Designing a minibinder against PemK

The target is the bacterial growth inhibitor PemK: MNRGELWTVSGGTDAQKPRPALIIQDDLFAASKSITLLPLTSQLTDAPLLRLTVEPGQLTGLERVSQIMVDKLTTVRRANVGQRMGRVDAKTMVAVEQSLAVFLGLGR

The starting design is an 89-residue minibinder: DPSMMQYIEMDIKWAKEQIASKSVSKKLKKEARKLLKKLKKLKKKLKKVKKNLPKGSKEFRIASQDLNNELIALAVKKLSIKSKIAAEQ

Co-folded model of the target and the binder:
């Protein structure tokens, strides 16, 4: 489980479908019981800066056009992380990192 | 939620205000002018994408995300300039 990978994540209830999520914590913290990530949605919204569009394909393992929700930074238990789907490319990771910095007021 | 054009226009306005400000150093005004130039280029690119590519196409989505990536990078530059201005106060 590495930074920049897409994994399925459960909401902790049986009624919720697993959702794609982007692992954003540094690999230095790979042993943590808590995993910090950004969820993805297939409900596309015109929200620049905070919604980054990712295409389906073999690299990502996504079946639908999806958006990384930068403003939905979430920490889940490691037990709630399921299957590896794929990863995002380096250009997307740069955009995610920059968007997080803008959202969180970092990089002064 | 603001559109991409609205974000660009807000940042253009902000950059012009810094350039005109009596309290912003010549060095930081130069950085704001570089930002303004890039924002105006981004505005032209956005108009071109909206004019030339069908809304809902894969090409439109890819081009729109590329422009979004540019906007995000310029937002980081704006924050850097804003922080440097605050440090000079």
């Amino acid at each position: 489980m590495n930074r920049g990978e897409l994994w399925t994540v459960s909401g902790g209830t049986d009624a919720q479908k697993p959702r794609p999520a982007l692992i954003i914590q540094d690999d230095l913290f790979a042993a943590s019981k808590s995993i910090t990530l950004l969820p993805l949605t297939s409900q596309l919204t015109d929200a620049p800066l905070l919604r980054l569009t990712v295409e389906p394909g073999q690299l990502t393992g996504l079946e639908r056009v999806s958006q990384i929700m930068v403003d939905k930074l979430t920490t889940v238990r490691r037990a709630n992380v399921g299957q590896r789907m794929g990863r995002v490319d380096a250009k997307t990771m740069v955009a995610v990192e920059q968007s997080l910095a803008v959202f969180l007021g970092l990089g002064r | 939620d603001p559109s991409m054009m609205q974000y660009i226009e807000m940042d253009i306005k902000w950059a012009k205000e810094q350039i005109a400000s009596k309290s912003v150093s010549k060095k930081l005004k130069k950085e704001a002018r570089k930002l303004l130039k890039k924002l105006k280029k981004l505005k032209k690119k956005l108009k071109k994408v909206k004019k030339n590519l069908p809304k809902g196409s894969k090409e439109f989505r890819i081009a729109s995300q590329d422009l979004n990536n540019e906007l995000i990078a310029l937002a980081v530059k704006k924050l850097s300039i804003k922080s440097k201005i605050a440090a000079e106060q």

The site on PemK includes a loop from Asp46 to Leu49, a strand from Arg51 to Thr53, nearby Glu55 and Val65, a helical face from Lys91 to Val102, and Arg108 in a loop beyond. The binder lays its third helix across this surface, while its first helix meets the target's Pro48 and Leu49. All structures and binding effects here are computed predictions, not experimental findings. Each round starts from the best design so far and is judged against it.

Does S3L make the binder bind the target better? No, predicted binding is far worse. The binder's Ser3, in the opening loop, only grazes the target's Pro48, and with leucine the model finds no reliable way to seat the binder. So faint a contact does not explain so large a loss. Ser3 stays.

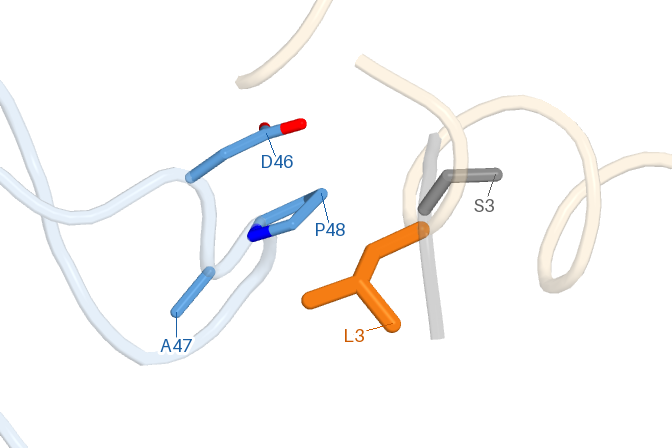
S3L, laid onto the earlier design's pose, near target Asp46, Ala47 and Pro48; in all close-ups the old side chain is gray, the new one orange and the target's residues blue. These views use one predicted model apiece and draw its polar contacts as dashes; the discussion ignores those that don't recur across predictions.

After the M4I substitution, does binding go down? Yes, it is predicted to fall sharply. Met4, in the binder's first helix, rests against the target's Pro48, whereas the isoleucine variant has no dependable bound arrangement. Both residues are hydrophobic, so shape may be the issue: methionine is slender and flexible, while isoleucine branches next to the backbone. Met4 is kept.

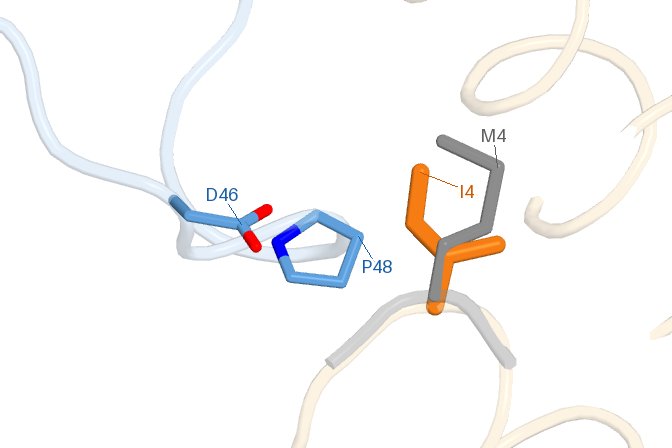
M4I with target Asp46 and Pro48.

Is L71A likely to improve, impair or maintain binding? It likely impairs it severely. Leu71, on the binder's third helix, lies against the target's Leu49, and with alanine the complex can no longer be modelled with confidence. A methyl group probably cannot replace that hydrophobic contact, so leucine remains.

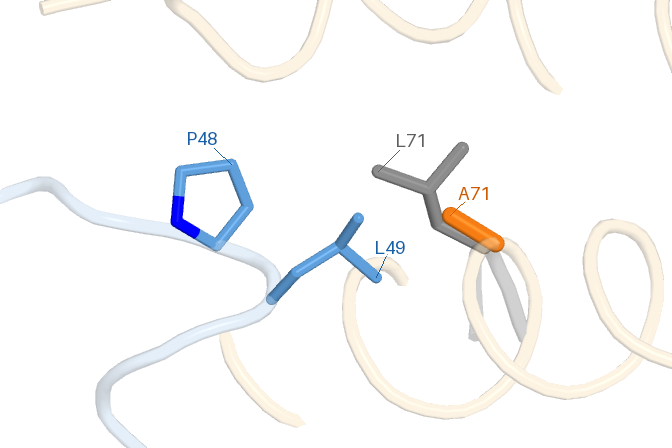
L71A with target Pro48 and Leu49.

Do D66T and N69I together make the binder bind better? No, predicted binding stays about the same. On the third helix, Asp66 has a salt bridge to the target's Lys91, and Thr66 holds no lasting contact. Meanwhile Ile69 settles against the target's Lys91 and Ala95, which Asn69 only brushes, and the binder's Arg61 gains contact with the target's Thr53. New packing may offset the lost charge pair, but the effects cannot be separated. Neither substitution is kept.

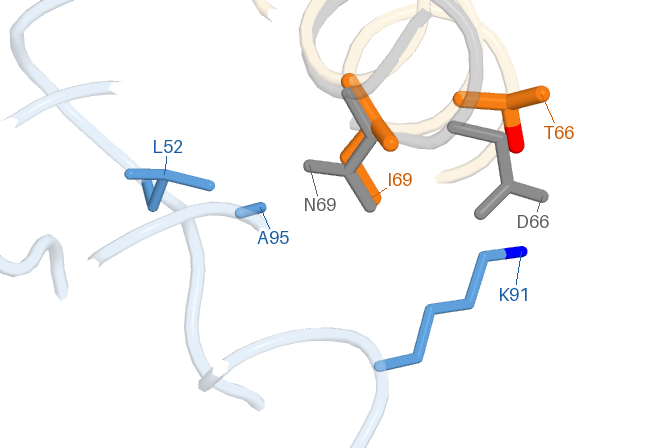
D66T and N69I with target Leu52, Lys91 and Ala95.

With Q65R and L71N, does binding go down? Yes, the prediction is far worse, and the binder's placement becomes uncertain. The binder's Gln65, on the third helix, normally lies against the target's Leu52 and Thr53 and hydrogen-bonds to the Thr53 backbone. Arginine may disturb that fit, while polar asparagine is a poor stand-in for Leu71 against the target's Leu49. Either could be responsible, and both are dropped.

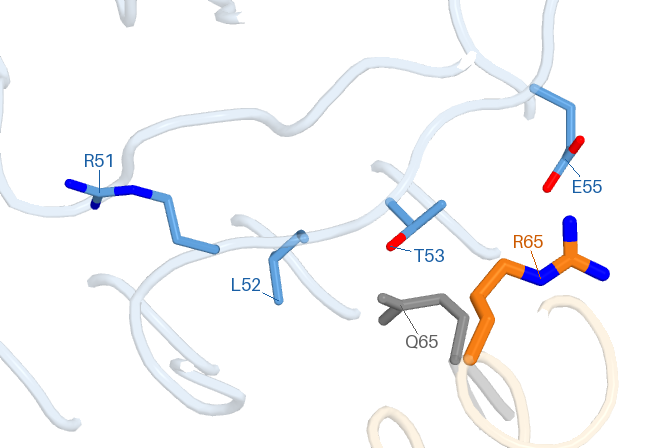
Q65R with target Arg51, Leu52, Thr53 and Glu55.

Would K82E improve, impair or maintain binding? It likely improves it. Lys82, toward the end of the binder's third helix, has no persistent partner on the target, but Glu82 forms a salt bridge with the target's Arg108. Replacing a like charge with an opposite one plausibly explains the gain. This becomes the best design so far.

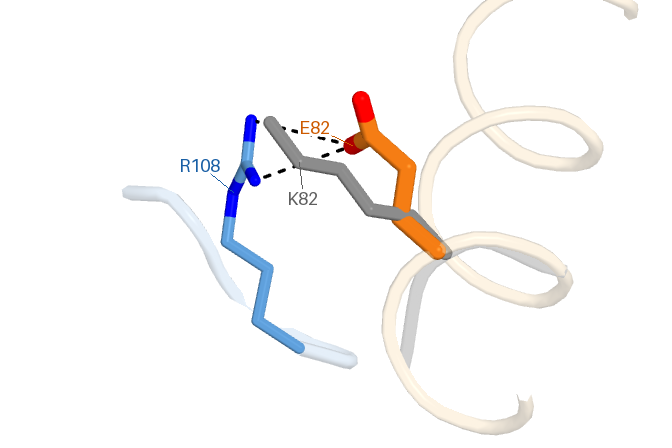
K82E with target Arg108.

Does Y7E make the binder bind better? Yes, predicted binding goes up. In the binder's first helix, both tyrosine and glutamate lie against the target's Pro48 and Leu49, so the contacts do not explain the improvement. The aromatic ring appears dispensable, perhaps because glutamate's methylene groups supply enough nonpolar surface. Glu7 is carried forward.

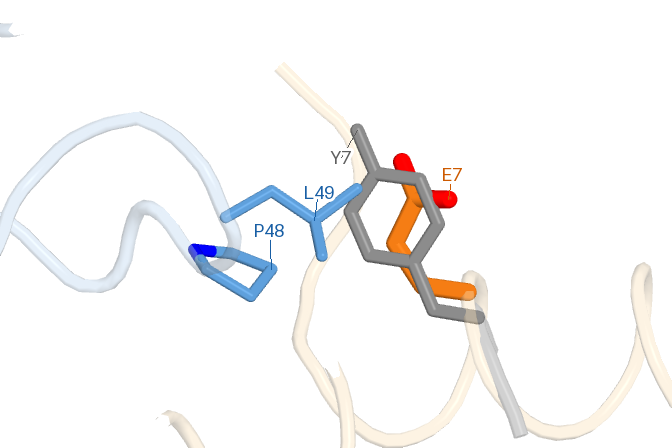
Y7E with target Pro48 and Leu49.

After N68T, does binding go down? No, it is predicted to stay level. Asn68, on the binder's third helix, touches the target's Pro48 and hydrogen-bonds to the backbone of Leu49 and Arg51. Threonine keeps only the Pro48 contact. The binder's Leu71 and Ile72 also leave the target's Leu49, and Ile72 leaves Leu52, while the binder's Met4 gains a backbone hydrogen bond with the target's Asp46. The asparagine's hydrogen bonds thus seem replaceable, but the substitution is not adopted.

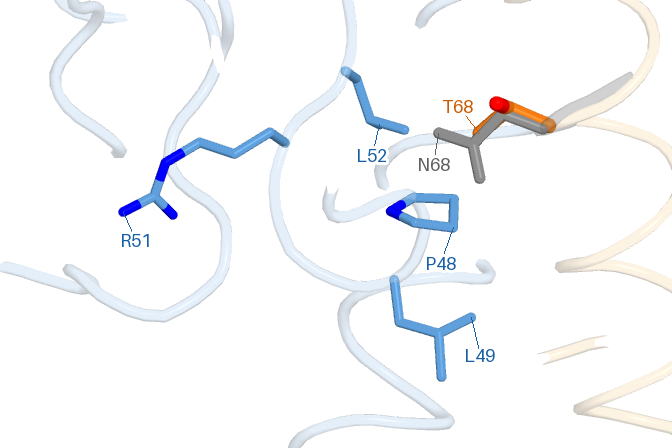
N68T with target Pro48, Leu49, Arg51 and Leu52.

Are N68S and L79G together likely to improve, impair or maintain binding? They likely improve it. Ser68 gives up the asparagine's hydrogen bonds and only skims the target's Pro48. Farther along the third helix, Leu79 by now rests on the target's Arg108, which Gly79 hardly reaches. Again the binder's Met4 gains its backbone hydrogen bond with the target's Asp46, and the binder's Leu71 and Ile72 part from the target's Leu49. Smaller residues may let the binder settle differently, though neither can be credited alone. Both join the best design so far.

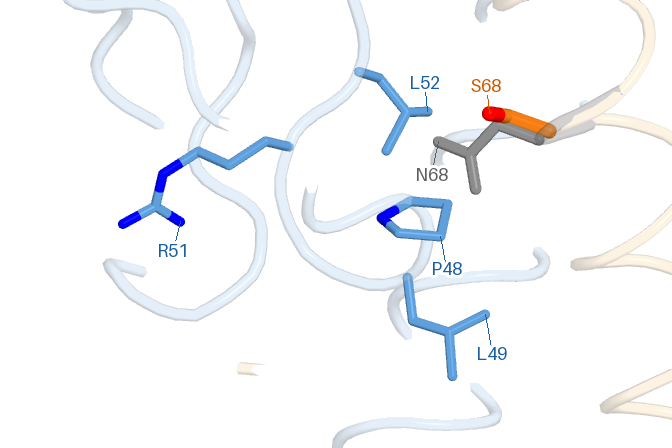
N68S with target Pro48, Leu49, Arg51 and Leu52.

Does A73S make the binder bind better? No, computed binding stays about the same. Alanine and serine at this third-helix position both make only glancing contact with the target's Gln98, so the added hydroxyl seems to have little to do. Ala73 stays.

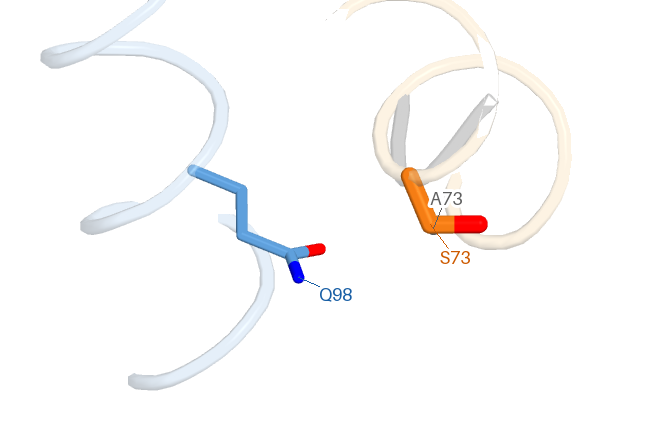
A73S with target Gln98.

After E7D, does binding go down? Yes, it goes down in the prediction. The binder's Glu7 leans on the target's Leu49, but aspartate scarcely reaches Leu49 or Pro48. The hydrogen bond from the binder's Met4 to the target's Asp46 is also lost, although the binder's Ile72 regains Leu49. Since tyrosine and glutamate both reach this loop, and aspartate shares glutamate's charge, the loss probably comes from length. Glu7 remains.

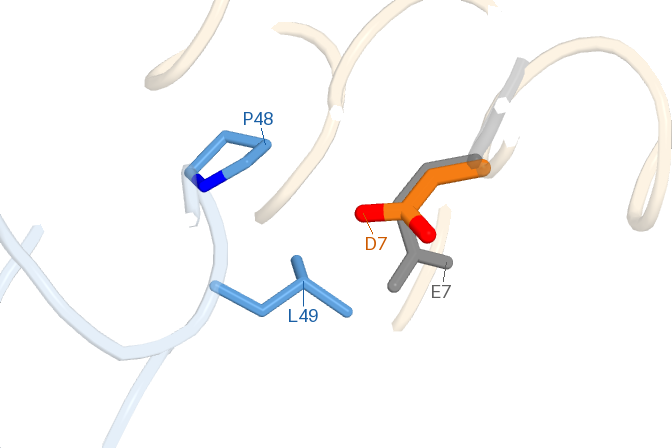
E7D with target Pro48 and Leu49.

Would V76I improve, impair or maintain binding? It likely impairs it. Val76, on the binder's third helix, sits against the target's Gln98. Isoleucine keeps that contact and adds Val102, but the binder's Ile72 loses the target's Leu52. The extra carbon may prop the helix away from the surface, so an added contact need not be a net gain. Valine is retained.

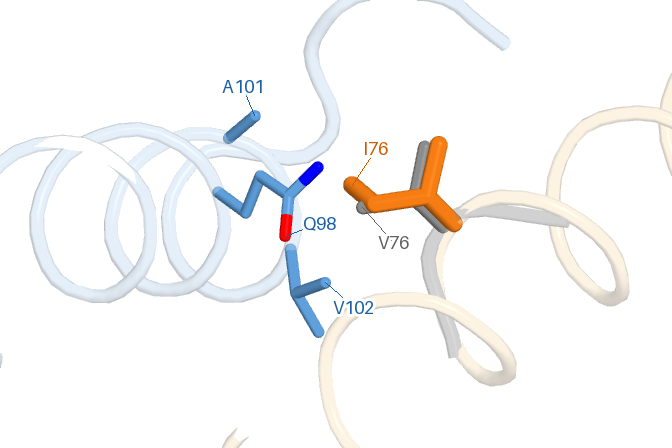
V76I with target Gln98, Ala101 and Val102.

Does Q65E make the binder bind better? No, predicted binding drops steeply, and no trustworthy complex emerges. Glutamate has nearly the shape of the binder's Gln65, but lacks the amide NH2 that can donate a hydrogen bond to the target's Thr53 backbone. It also brings negative charge toward the target's Glu55. Either could explain the loss, and this time position 65 is tested alone. Glutamine stays.

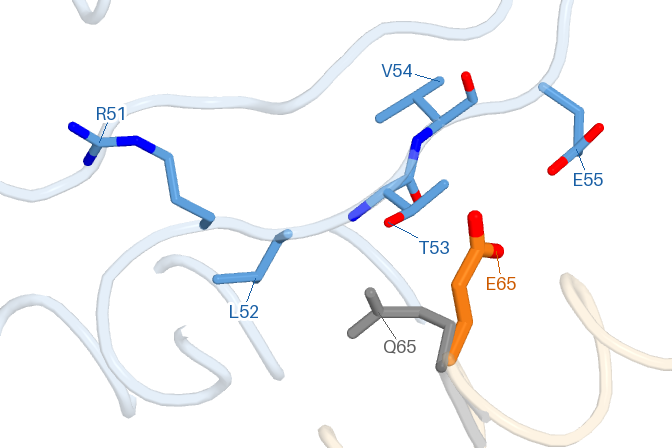
Q65E, laid onto the earlier design's pose, with target Arg51, Leu52, Thr53, Val54 and Glu55.

After R61W, does binding go down? Yes, modelled binding is weaker. Arg61, on the binder's third helix, forms a salt bridge with the target's Glu55 and lies against the target's Val65. Tryptophan instead meets the target's Leu44, Thr45 and Asp46. The binder's Lys58 picks up Val65, its Ile62 picks up Glu55, and its Gln65 adds a hydrogen bond to the target's Thr53. These gains apparently do not repay the lost charge pair, and Arg61 is kept.

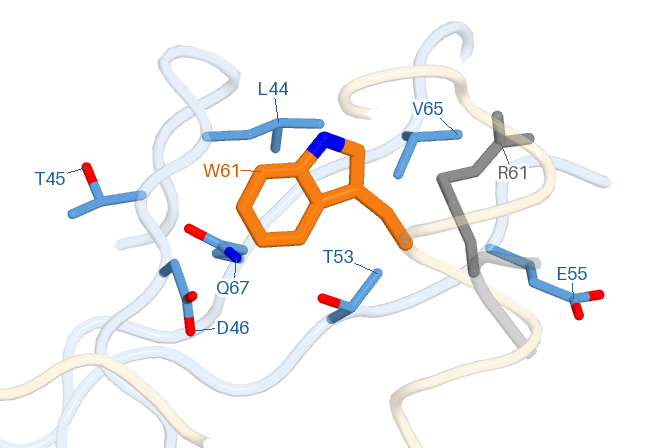
R61W with target Leu44, Thr45, Asp46, Glu55 and Val65.

Is A75M likely to improve, impair or maintain binding? It likely impairs it, by a wide margin. Ala75, on the binder's third helix, sits against the target's Val102. Methionine touches both Val102 and Leu49, but the binder's Met4 loses its hydrogen bond to the target's Asp46, and its Ile72 loses the target's Leu52. The long side chain probably acts as a wedge where the surfaces need to lie close. Alanine remains.

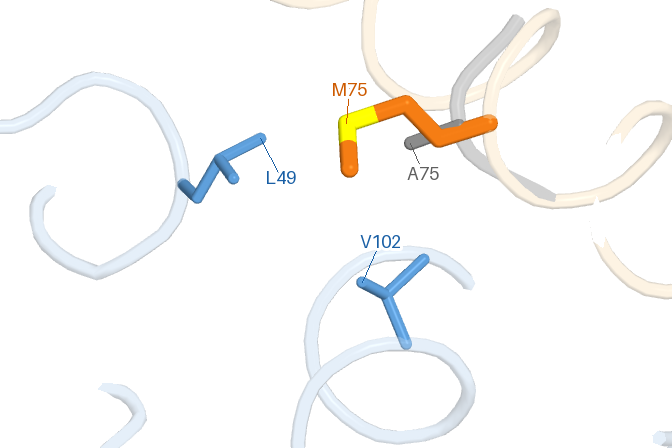
A75M with target Leu49 and Val102.

Does D1G make the binder bind better? Yes, binding is predicted to rise. Asp1, at the tip of the binder's opening loop, brushes the target's Asp46, Ala47 and Leu50, while glycine brushes only Asp46. Removing a negative charge near Asp46 may ease repulsion, although such faint contacts leave the reason uncertain. This is now the best design so far.

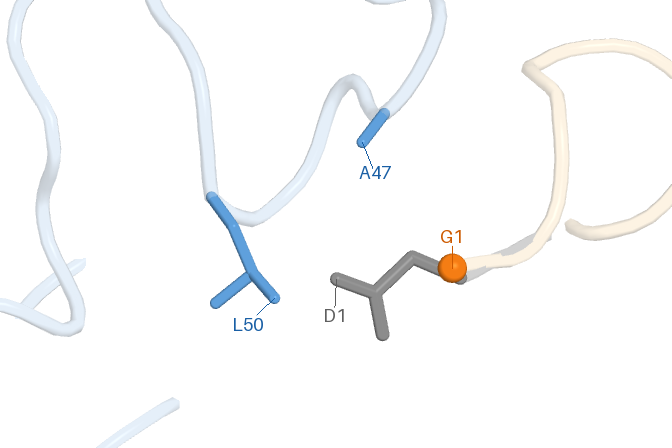
D1G with target Ala47 and Leu50.

After I62V, does binding go down? No, it stays level in the prediction. Ile62, on the binder's third helix, hardly meets the target's Glu55. Valine rests against it, as does the binder's Lys58 in this variant. Nonpolar contact with a charged residue may be worth little, and Ile62 is kept.

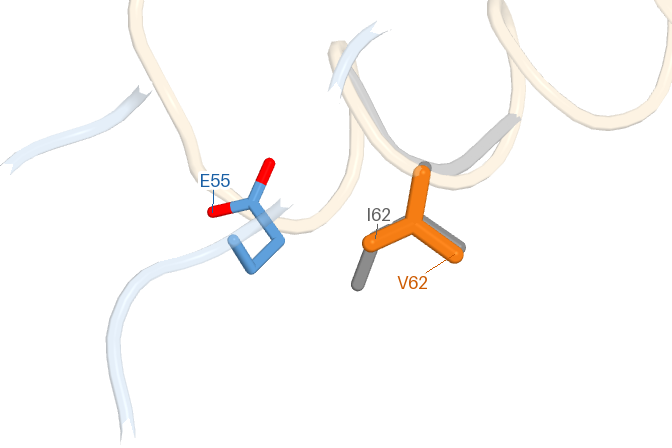
I62V with target Glu55.

Would N69S improve, impair or maintain binding? It likely impairs it. The binder's Asn69 lightly touches the target's Lys91, Ala95 and Gln98. Serine no longer reaches Lys91, and the binder's Glu7 loses the target's Pro48. Since isoleucine was tolerated here alongside D66T, some bulk may be useful, though these light contacts explain the loss only weakly. Asn69 stays.

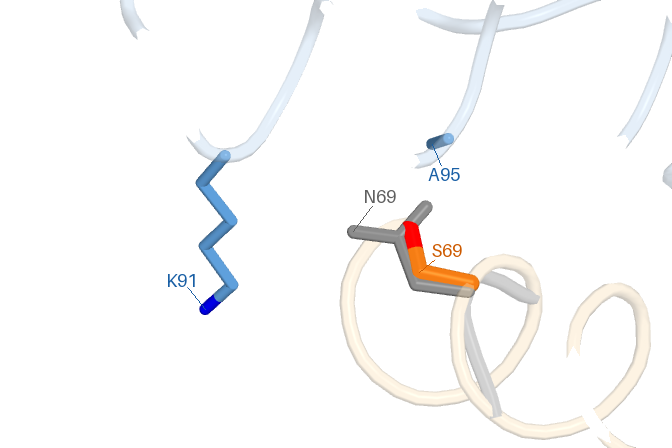
N69S with target Lys91 and Ala95.

The best design overall carries D1G, Y7E, N68S, L79G and K82E. It is predicted to bind far better than the starting design, with a confidently modelled interface.

Its sequence is: GPSMMQEIEMDIKWAKEQIASKSVSKKLKKEARKLLKKLKKLKKKLKKVKKNLPKGSKEFRIASQDLSNELIALAVKKGSIESKIAAEQ

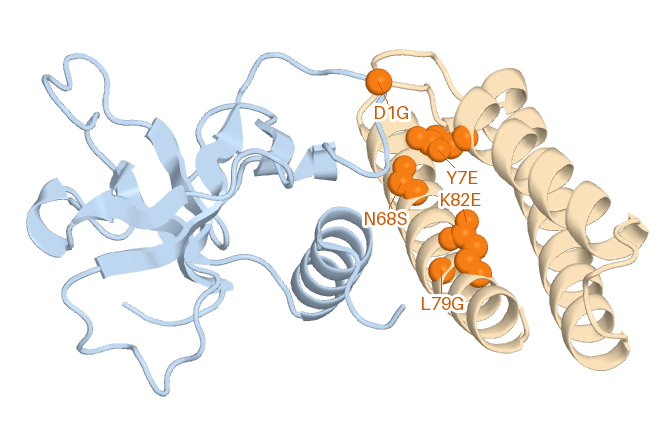
The final complex, with the target pale blue, the binder pale orange and side chains that differ from the start as orange spheres.

Against PemK, the predictions favor a closely seated helix with complementary charges toward its ends: the binder's Arg61 pairs with the target's Glu55, and its Glu82 with the target's Arg108. The binder's Asp66 also pairs with the target's Lys91, though it can be traded away alongside N69I. Between the ends, the predictions favor neutral Gln65 on the binder for the target's Thr53 backbone, and small Ala75 and compact Val76 against the target's Val102 and Gln98. The binder's Ile72, never varied, lies against the target's Leu52, Gln98 and Ser99.

Around the target's Pro48 and Leu49, the predictions favor flexible Met4, hydrophobic Leu71 and a side chain with glutamate's reach at binder position 7. They also favor Gly1, and Ser68 with Gly79 as a pair. What they discourage in the binder is added bulk at 3, 75 or 76, isoleucine at 4, shortened side chains at 7, 69 or 71, an acid at 65, and tryptophan in place of the charge at 61.